# Minibinder mutations against a Spartinivicinus polymer-forming cytoskeletal protein

The site on this polymer-forming cytoskeletal protein from Spartinivicinus posed a mixed chemical problem. It combined a strand edge with backbone groups free for hydrogen bonding, methionine and leucine side chains beside charged glutamates, and a helix rich in alanine and lysine. A binder had to cover the nonpolar surface while satisfying the polar groups around it. All structures and changes in binding described here came from computation, and none was measured.

Target sequence: MWGKAKPKKISVEKHGHTTLIANCTSVAGDITFSGMLQVEGIIKGNVTSTEGEIRLAENGMIEGEIKAPNVVINGKVHGDVFASERLELASKALIEGNVFYNRVEMVMGAQVNGKLEHKANKVAERRKEKEKPVVASKKDQAVSSPALKQQAKAALESAG

Starting minibinder, 64 residues: GSRVRLFFRLDEDDPYAMTMTASRKGGELRMRLDLDSGTTEKEKEEANKRFLEVFRAVQKERNQ

The predicted pose of the binder on its target:
């Protein structure tokens, strides 16, 4: 469990509702949502939100574009993904398209068959500071492309 | 779990333009890419390609 300085307090947001597209459900058409959208079925269309979070589950599939601030993918996407705040690609994620992100985290197992493109927020661009937690590292270094694989593997084995 | 930070120079005269962070949570290996706000569009393109190369290389090793 990540160490907490104080108890986490859960508050009900005004947009805290959850929409579920269950397994074995298919939707043809575009979806606009707020709050949380959990997708376990199939969507053929674009999925858009200005403030919400979409979670595409392992058995879920979206054929179309995803545009939302917070995106967590663990299923299949045939199309481009635009995550303006946070993108997590979980171990079963498969994206056939391009990914446009502000912050990205990829779990081993994830696949992106397209390119990654960073799109910084204007506010984040102005705040150039070390806010991140202290990381335990034996070695920080610049590496060439041929040595990159070995350095990353060694560092990850140390971390594990 | 531990975290490891890798710093990469995208320009020989720029000390650091991107950071890759690898961490392990619940047995799952995760990789995150952080880019400095001063990174040019050309440097961002290279950084994104490098990140995917590293990610795929690590993934291939673990699949053997």
């Amino acid at each position: 469990m990540w160490g907490k300085a104080k108890p986490k307090k859960i508050s009900v947001e005004k947009h805290g509702h959850t929409t579920l597209i269950a397994n074995c459900t298919s939707v043809a058409g575009d979806i606009t949502f707020s709050g949380m959208l959990q997708v376990e079925g199939i969507i053929k269309g674009n999925v858009t939100s200005t403030e919400g979070e979409i979670r595409l589950a392992e058995n879920g599939m979206i054929e179309g574009e995803i545009k939302a601030p917070n995106v967590v993918i663990n299923g299949k996407v045939h199309g481009d993904v635009f995550a303006s705040e946070r993108l997590e690609l979980a171990s079963k994620a498969l994206i056939e398209g391009n990914v446009f992100y502000n912050r990205v985290e990829m779990v081993m197992g994830a696949q992106v068959n397209g390119k990654l493109e960073h799109k910084a927020n204007k506010v984040a661009e102005r705040r150039k500071e070390k806010e991140k937690p202290v990381v335990a590292s034996k070695k920080d270094q610049a590496v060439s492309s041929p040595a990159l694989k070995q350095q990353a593997k060694a560092a990850l084995e140390s971390a594990g | 779990g531990s975290r490891v930070r890798l710093f990469f120079r995208l320009d020989e005269d720029d000390p650091y333009a991107m950071t890759m962070t690898a961490s392990r949570k619940g047995g799952e290996l995760r990789m995150r890419l952080d880019l400095d706000s001063g990174t040019t569009e050309k440097e961002k393109e290279e950084a994104n390609k490098r990140f995917l190369e590293v990610f795929r290389a690590v993934q291939k090793e673990r699949n053997q």

In the starting model, the binder's third strand paired with the target's backbone at Met106 and Met108, while its helix lay across target Met106, Met108 and Leu116. Each candidate was made from, and compared with, the baseline, meaning the best design up to that point. Mutations always refer to the binder.

## F7A, F55I, Q59W

With F7A, F55I and Q59W, predicted affinity fell. On the binder's helix, Phe55 had covered target Met106, Val107, Met108 and Ala110, and Gln59 had hydrogen-bonded to the backbone of target Gly109 and Ala110. Phe7, in the first strand, had no stable contact. The candidate could not be placed confidently, so lost aromatic coverage and lost hydrogen bonds were only possible causes.

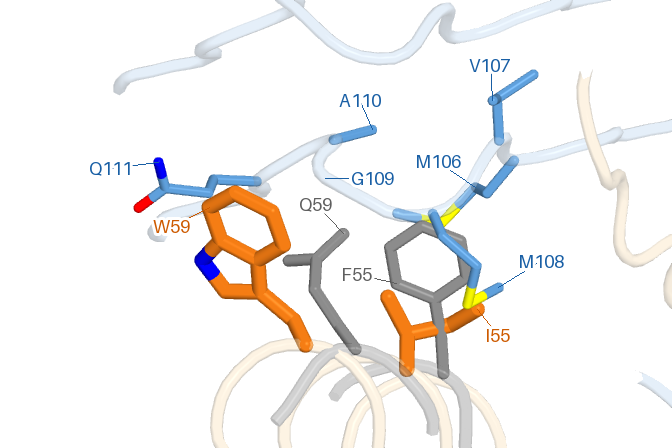
F55I and Q59W near target Met106 through Gln111, with old side chains in gray, new ones in orange and target residues in blue. Here and below, any dashes link polar atoms that lie close in one sampled model; the text goes by what most predictions agree on, which may be fewer bonds.

## R30K, R56M

The candidate carrying R30K and R56M scored below the baseline. Binder Arg30, in the third strand, had formed salt bridges with target Glu88 and Glu105, and helical Arg56 had hydrogen-bonded to the backbone of target Val112. Lysine offers fewer hydrogen-bond donors than arginine, and a methionine side chain offers none. Either loss may have mattered, but no reliable pose emerged.

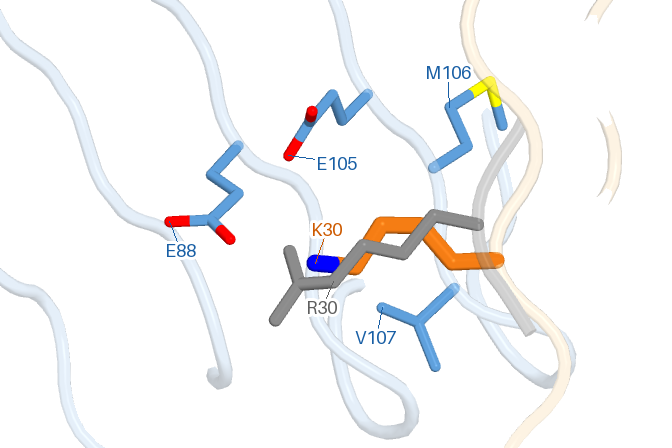
R30K beside target Glu88, Glu105, Met106 and Val107.

## L35I, N48D

L35I and N48D raised predicted affinity and became part of the baseline. In the third strand, Ile35 rested on target His118 as leucine had. On the helix, Asp48 kept the hydrogen bond to target Tyr101, added contact with Glu117, and bonded to the backbone of His118 instead of Leu116. A carboxylate is a good acceptor for a backbone NH, which may have helped, although the pose also shifted and neither mutation was tested alone.

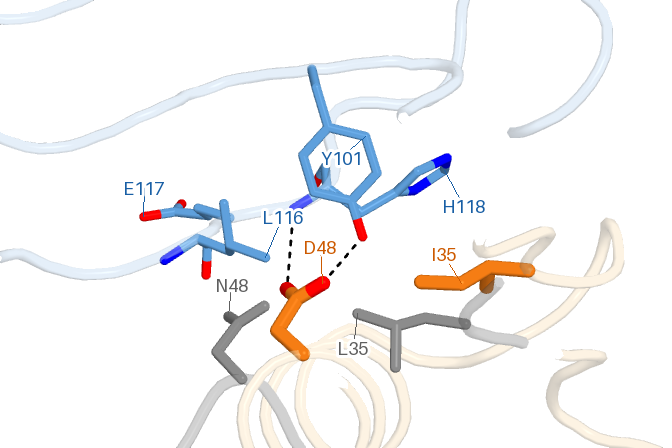
N48D and L35I with target Tyr101, Leu116, Glu117 and His118.

## G1S, L52N

Predicted affinity dropped sharply with G1S and L52N. The binder's terminal Gly1 had no lasting contact, whereas its helical Leu52 had sat against target Met106 and Leu116. A polar amide on that nonpolar patch was the likelier problem, though the candidate's pose was too uncertain to confirm it.

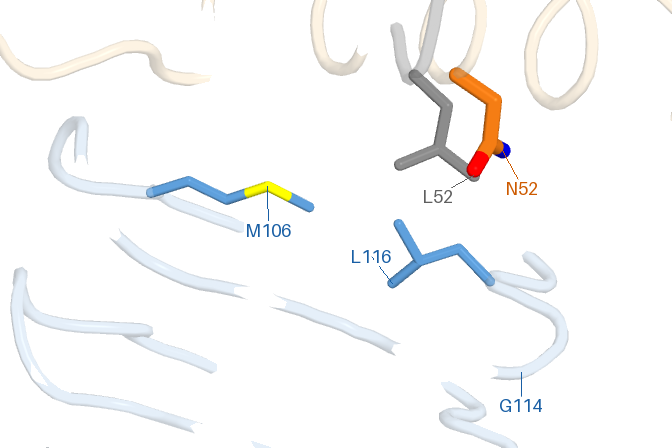
L52N near target Met106, Gly114 and Leu116.

## L6M, A22L

L6M with A22L scored above the baseline, and both were kept. In the second strand, Ala22 had only grazed target Ala155, while Leu22 packed against Ala155 and Ala159. The larger side chain plausibly filled space left by these small helix residues. In the first strand, Met6 gave up leucine's contact with target Gln151 and just brushed Ala155. The pose moved, bringing binder Ala57 onto target Leu148 and breaking the salt bridge from binder Lys44 to target Glu125.

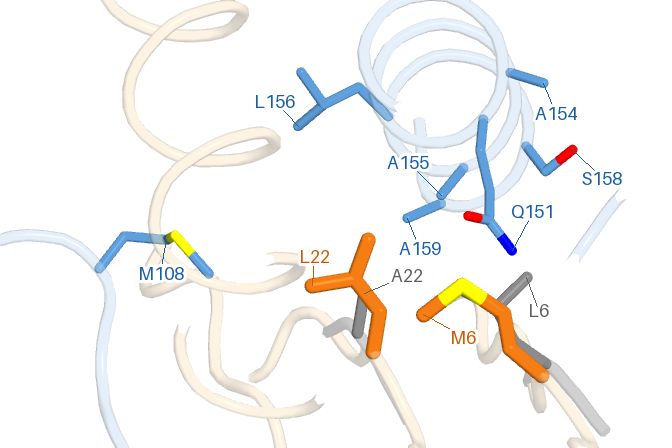
A22L and L6M near target Gln151, Ala155, Leu156 and Ala159.

## F7W, R32L, S37L

Predicted affinity was lower for F7W, R32L and S37L. Binder Trp7 remained marginal, skimming target Pro133, and Leu37 in a loop gained contact with target Glu125. In the third strand, Arg32 had lain against target Glu105, which Leu32 hardly reached. Removing a positive charge beside a glutamate may have outweighed the packing gained elsewhere in the shifted pose.

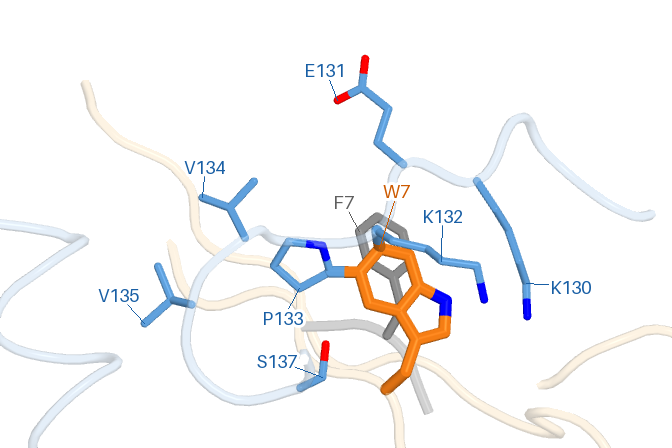
F7W alongside target Glu131, Lys132, Pro133 and Val135.

## R50K, L52S, E61Y

The helix mutations R50K, L52S and E61Y scored far below the baseline. Binder Arg50 had been peripheral, and Glu61 had contacted target Lys149, Ala152 and Lys153. No trustworthy pose was obtained. As with asparagine, serine at position 52 removed a hydrophobic partner for target Met106 and Leu116, making it a suspect without clearing the other two.

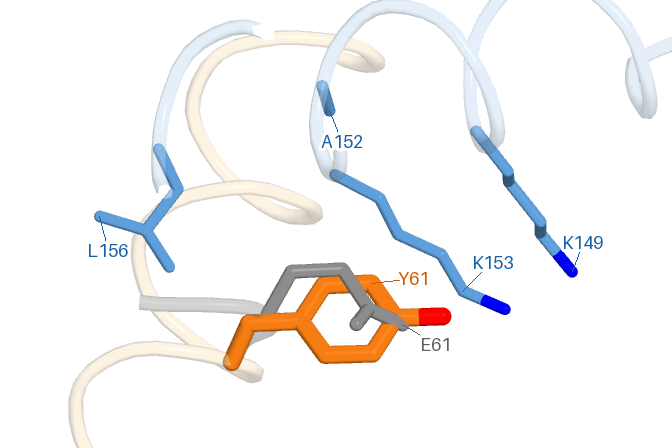
E61Y near target Lys149, Ala152, Lys153 and Leu156.

## F7P, R9Y

F7P and R9Y left predicted affinity about the same, and the baseline stood. Binder Pro7 made only glancing contact, as phenylalanine had, and Tyr9 in the adjoining loop lost arginine's packing on target Val135. That contact may have been worth little, or been offset by a new hydrogen bond from binder Ser2 to the backbone of target Ala159.

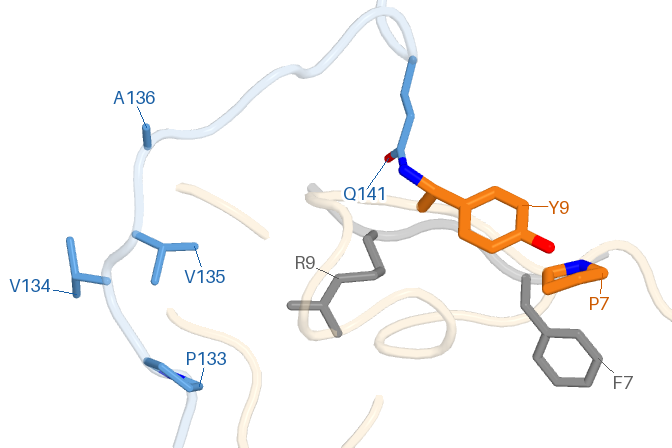
R9Y and F7P near target Pro133, Val135, Ala136 and Gln141.

## L52V

On its own, L52V made predicted affinity fall steeply. Binder Leu52 had spanned target Met106 and Leu116, but Val52 reached only Leu116. Valine is nonpolar too, so hydrophobicity alone was evidently insufficient. The position appeared to need leucine's reach, which asparagine and serine also lacked, and valine's poorer fit to a helix may have added to the cost.

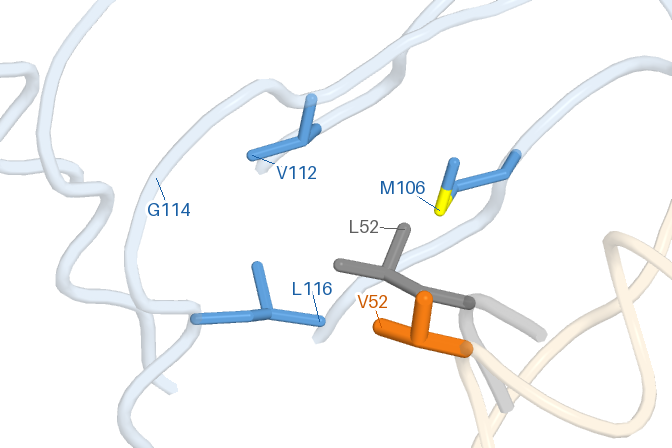
L52V with target Met106, Val112, Gly114 and Leu116.

## R24E, L29Y, F51Q

For R24E, L29Y and F51Q, predicted affinity was much lower. In the binder's strands, Arg24 had hydrogen-bonded to the backbone of target Gly160, and Leu29 had paired with and packed against target Met108. Helical Phe51 had covered target Met106 and Leu116. The candidate reversed a charge and made two hydrophobic positions more polar, and without a dependable pose these effects could not be separated.

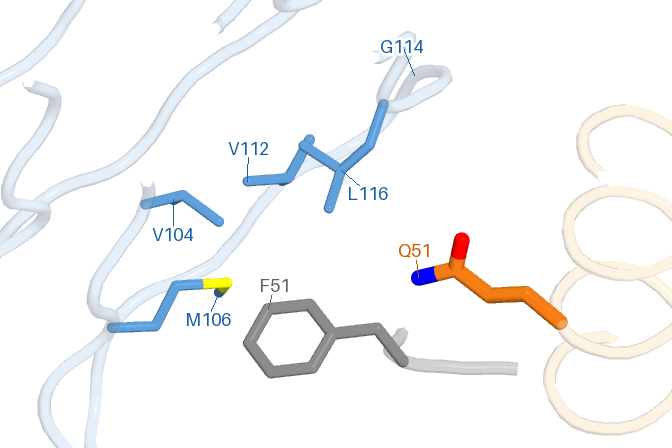
F51Q, laid onto the baseline's pose, near target Val104, Met106 and Leu116.

## R32K, V58F

R32K and V58F scored below the baseline. Binder Lys32 still contacted target Glu105. On the helix, Val58 had fitted among target Met108, Ala152 and Leu156, while Phe58 traded Leu156 for Lys149. The ring may have been too bulky, since the pose shifted and binder Val4 and Leu22 lost some contacts with the target's helix.

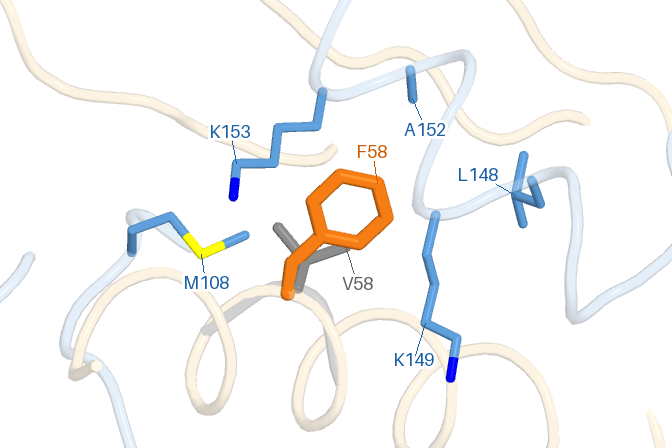
V58F near target Met108, Lys149 and Ala152, with the old binder laid onto the new pose.

## Y16P, S37E, A57L

Predicted affinity held roughly level with Y16P, S37E and A57L, and none was adopted. Helical Leu57 kept alanine's contact with target Leu148 and added Lys149. In the binder's loops, Pro16 lost tyrosine's faint contacts and Glu37 only brushed target Arg126. Any benefit from the added packing was either small or cancelled.

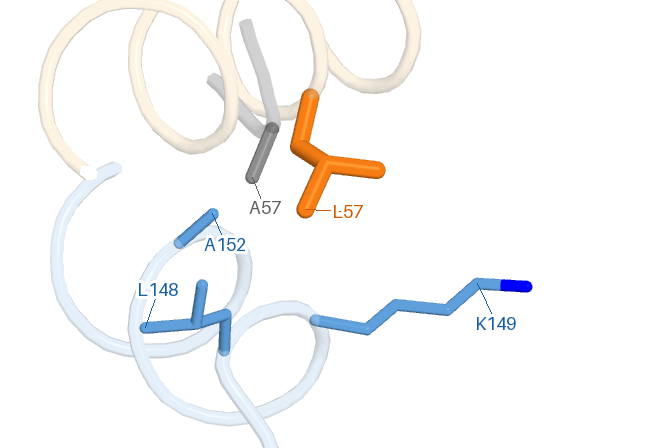
A57L beside target Leu148, Lys149 and Ala152.

## R56M, Q59N

Combining R56M and Q59N on the helix lowered predicted affinity. Binder Asn59 preserved the hydrogen bond to the backbone of target Gly109, but Met56 lost the one to Val112 and found no replacement. Binder Leu52 also slipped off target Met106. Both candidates containing R56M had scored lower, which pointed to a role for the arginine without isolating it.

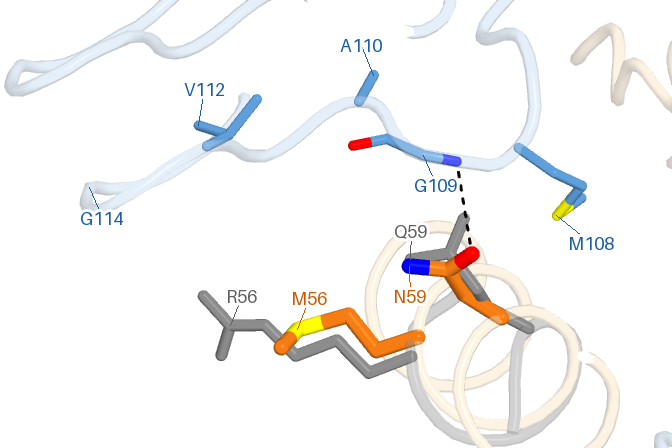
Q59N and R56M near target Met108, Gly109, Ala110 and Val112.

## D36F

D36F alone scored above the baseline and replaced it. Binder Asp36, in a loop, had sat close to the like charge of target Glu131. Phe36 made no persistent contact, so the gain probably came from relieved repulsion or from the shifted pose, in which binder Leu33 met target Tyr101 and Val104, and binder Phe7 met target Pro133.

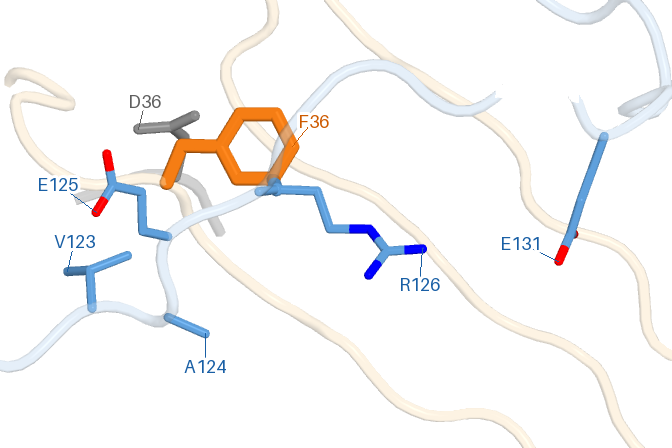
D36F near target Ala124, Glu125, Arg126 and Glu131.

## F8P, F51M, Q59N

Predicted affinity fell a long way with F8P, F51M and Q59N, and the binder's placement became uncertain. Binder Phe51 had covered target Met106 and Leu116, and Gln59 had bonded to the backbone of target Gly109. Phe8 had no regular contact, but proline could have disrupted its strand. Losing the ring at position 51, as in F51Q, was another possible cause.

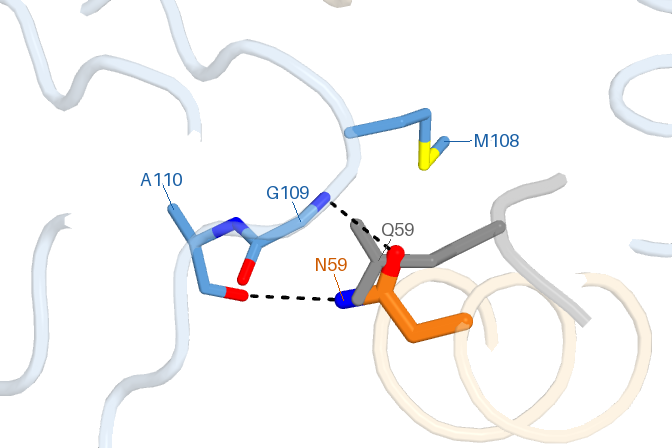
Q59N beside target Met108, Gly109 and Ala110.

## K44R, V54M, A57L

The helix mutations K44R, V54M and A57L gave higher predicted affinity and were carried forward. Binder Arg44, like lysine, only grazed target His118. Met54 reached target Gln151 and Ala152 where valine had touched Leu148, and Leu57 covered Leu148 and Lys149. Binder Phe51 also gained target Val104. The longer nonpolar side chains may have worked together, as A57L had brought no net gain with different partners.

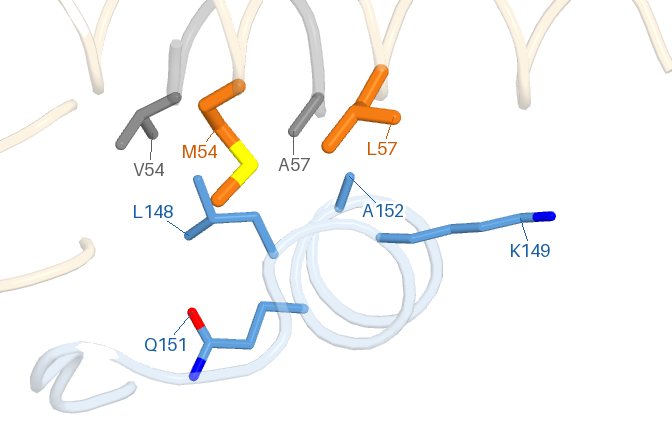
A57L and V54M against target Leu148, Lys149, Gln151 and Ala152.

## S2K, E46L, E61L

Predicted affinity rose with S2K, E46L and E61L, and all three were kept. Near the binder's terminus, Lys2 packed on target Ala159 in place of serine's hydrogen bond to the backbone of Ser158. On the helix, Leu46 barely reached target Asp140, while Leu61 retained contact with target Lys153 and added Ala152. Extra nonpolar packing may have outweighed the lost polar contacts, which included a backbone bond between binder Arg5 and target Gln141.

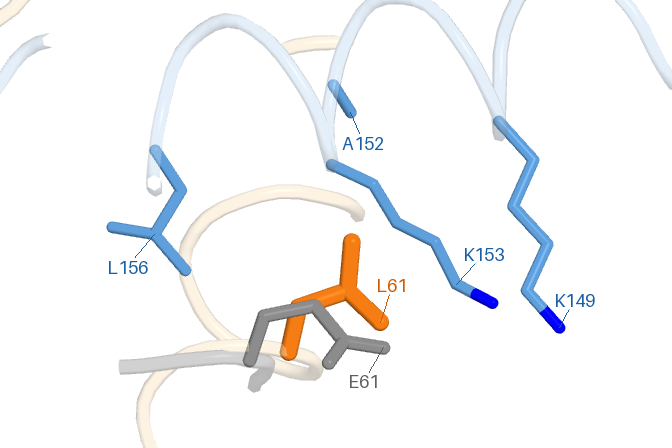
E61L near target Lys149, Ala152, Lys153 and Leu156.

## The resulting design

The best design carried S2K, L6M, A22L, L35I, D36F, K44R, E46L, N48D, V54M, A57L and E61L. Its predicted affinity was far higher than the starting design's, and its interface was modelled with confidence.

Final sequence: GKRVRMFFRLDEDDPYAMTMTLSRKGGELRMRLDIFSGTTEKERELADKRFLEMFRLVQKLRNQ

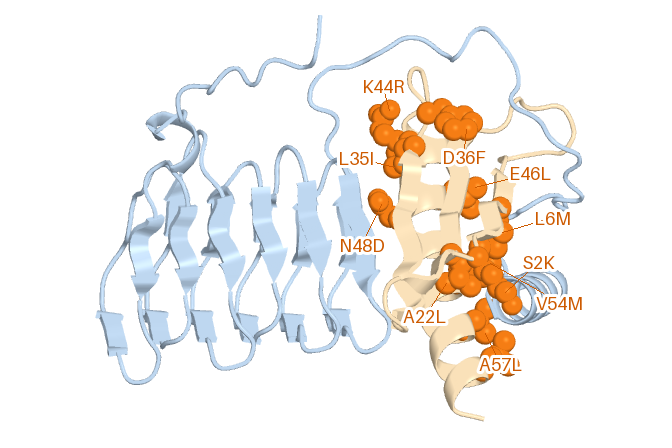
The final complex, with the target in pale blue, the binder in pale orange and side chains that differ from the start as orange spheres.

## What the target wanted from a binder

The predictions favored a strand paired with target Val104, Met106 and Met108 through binder Leu33, Met31 and Leu29. Beside it, binder Phe51, Leu52 and Phe55 covered the hydrophobic patch around target Met106. The evidence was clearest for leucine at position 52, since the aromatic residues were changed only in combinations.

Around this core, the favored polar residues were binder Arg30 and Arg32 near target Glu105, Asp48 at target Tyr101 and His118, and Arg56 and Gln59 as donors to the target's backbone. Along the target's helix, the models preferred nonpolar side chains at binder positions 22, 54, 57 and 61, with a compact valine at 58, although these preferences also came from grouped mutations.

The predictions argued against a shorter or polar side chain at binder position 52 and an aspartate at 36 near target Glu131. More tentatively, they disfavored a bulky ring at 58 and the removal of the core aromatics or the arginines at 30, 32 and 56.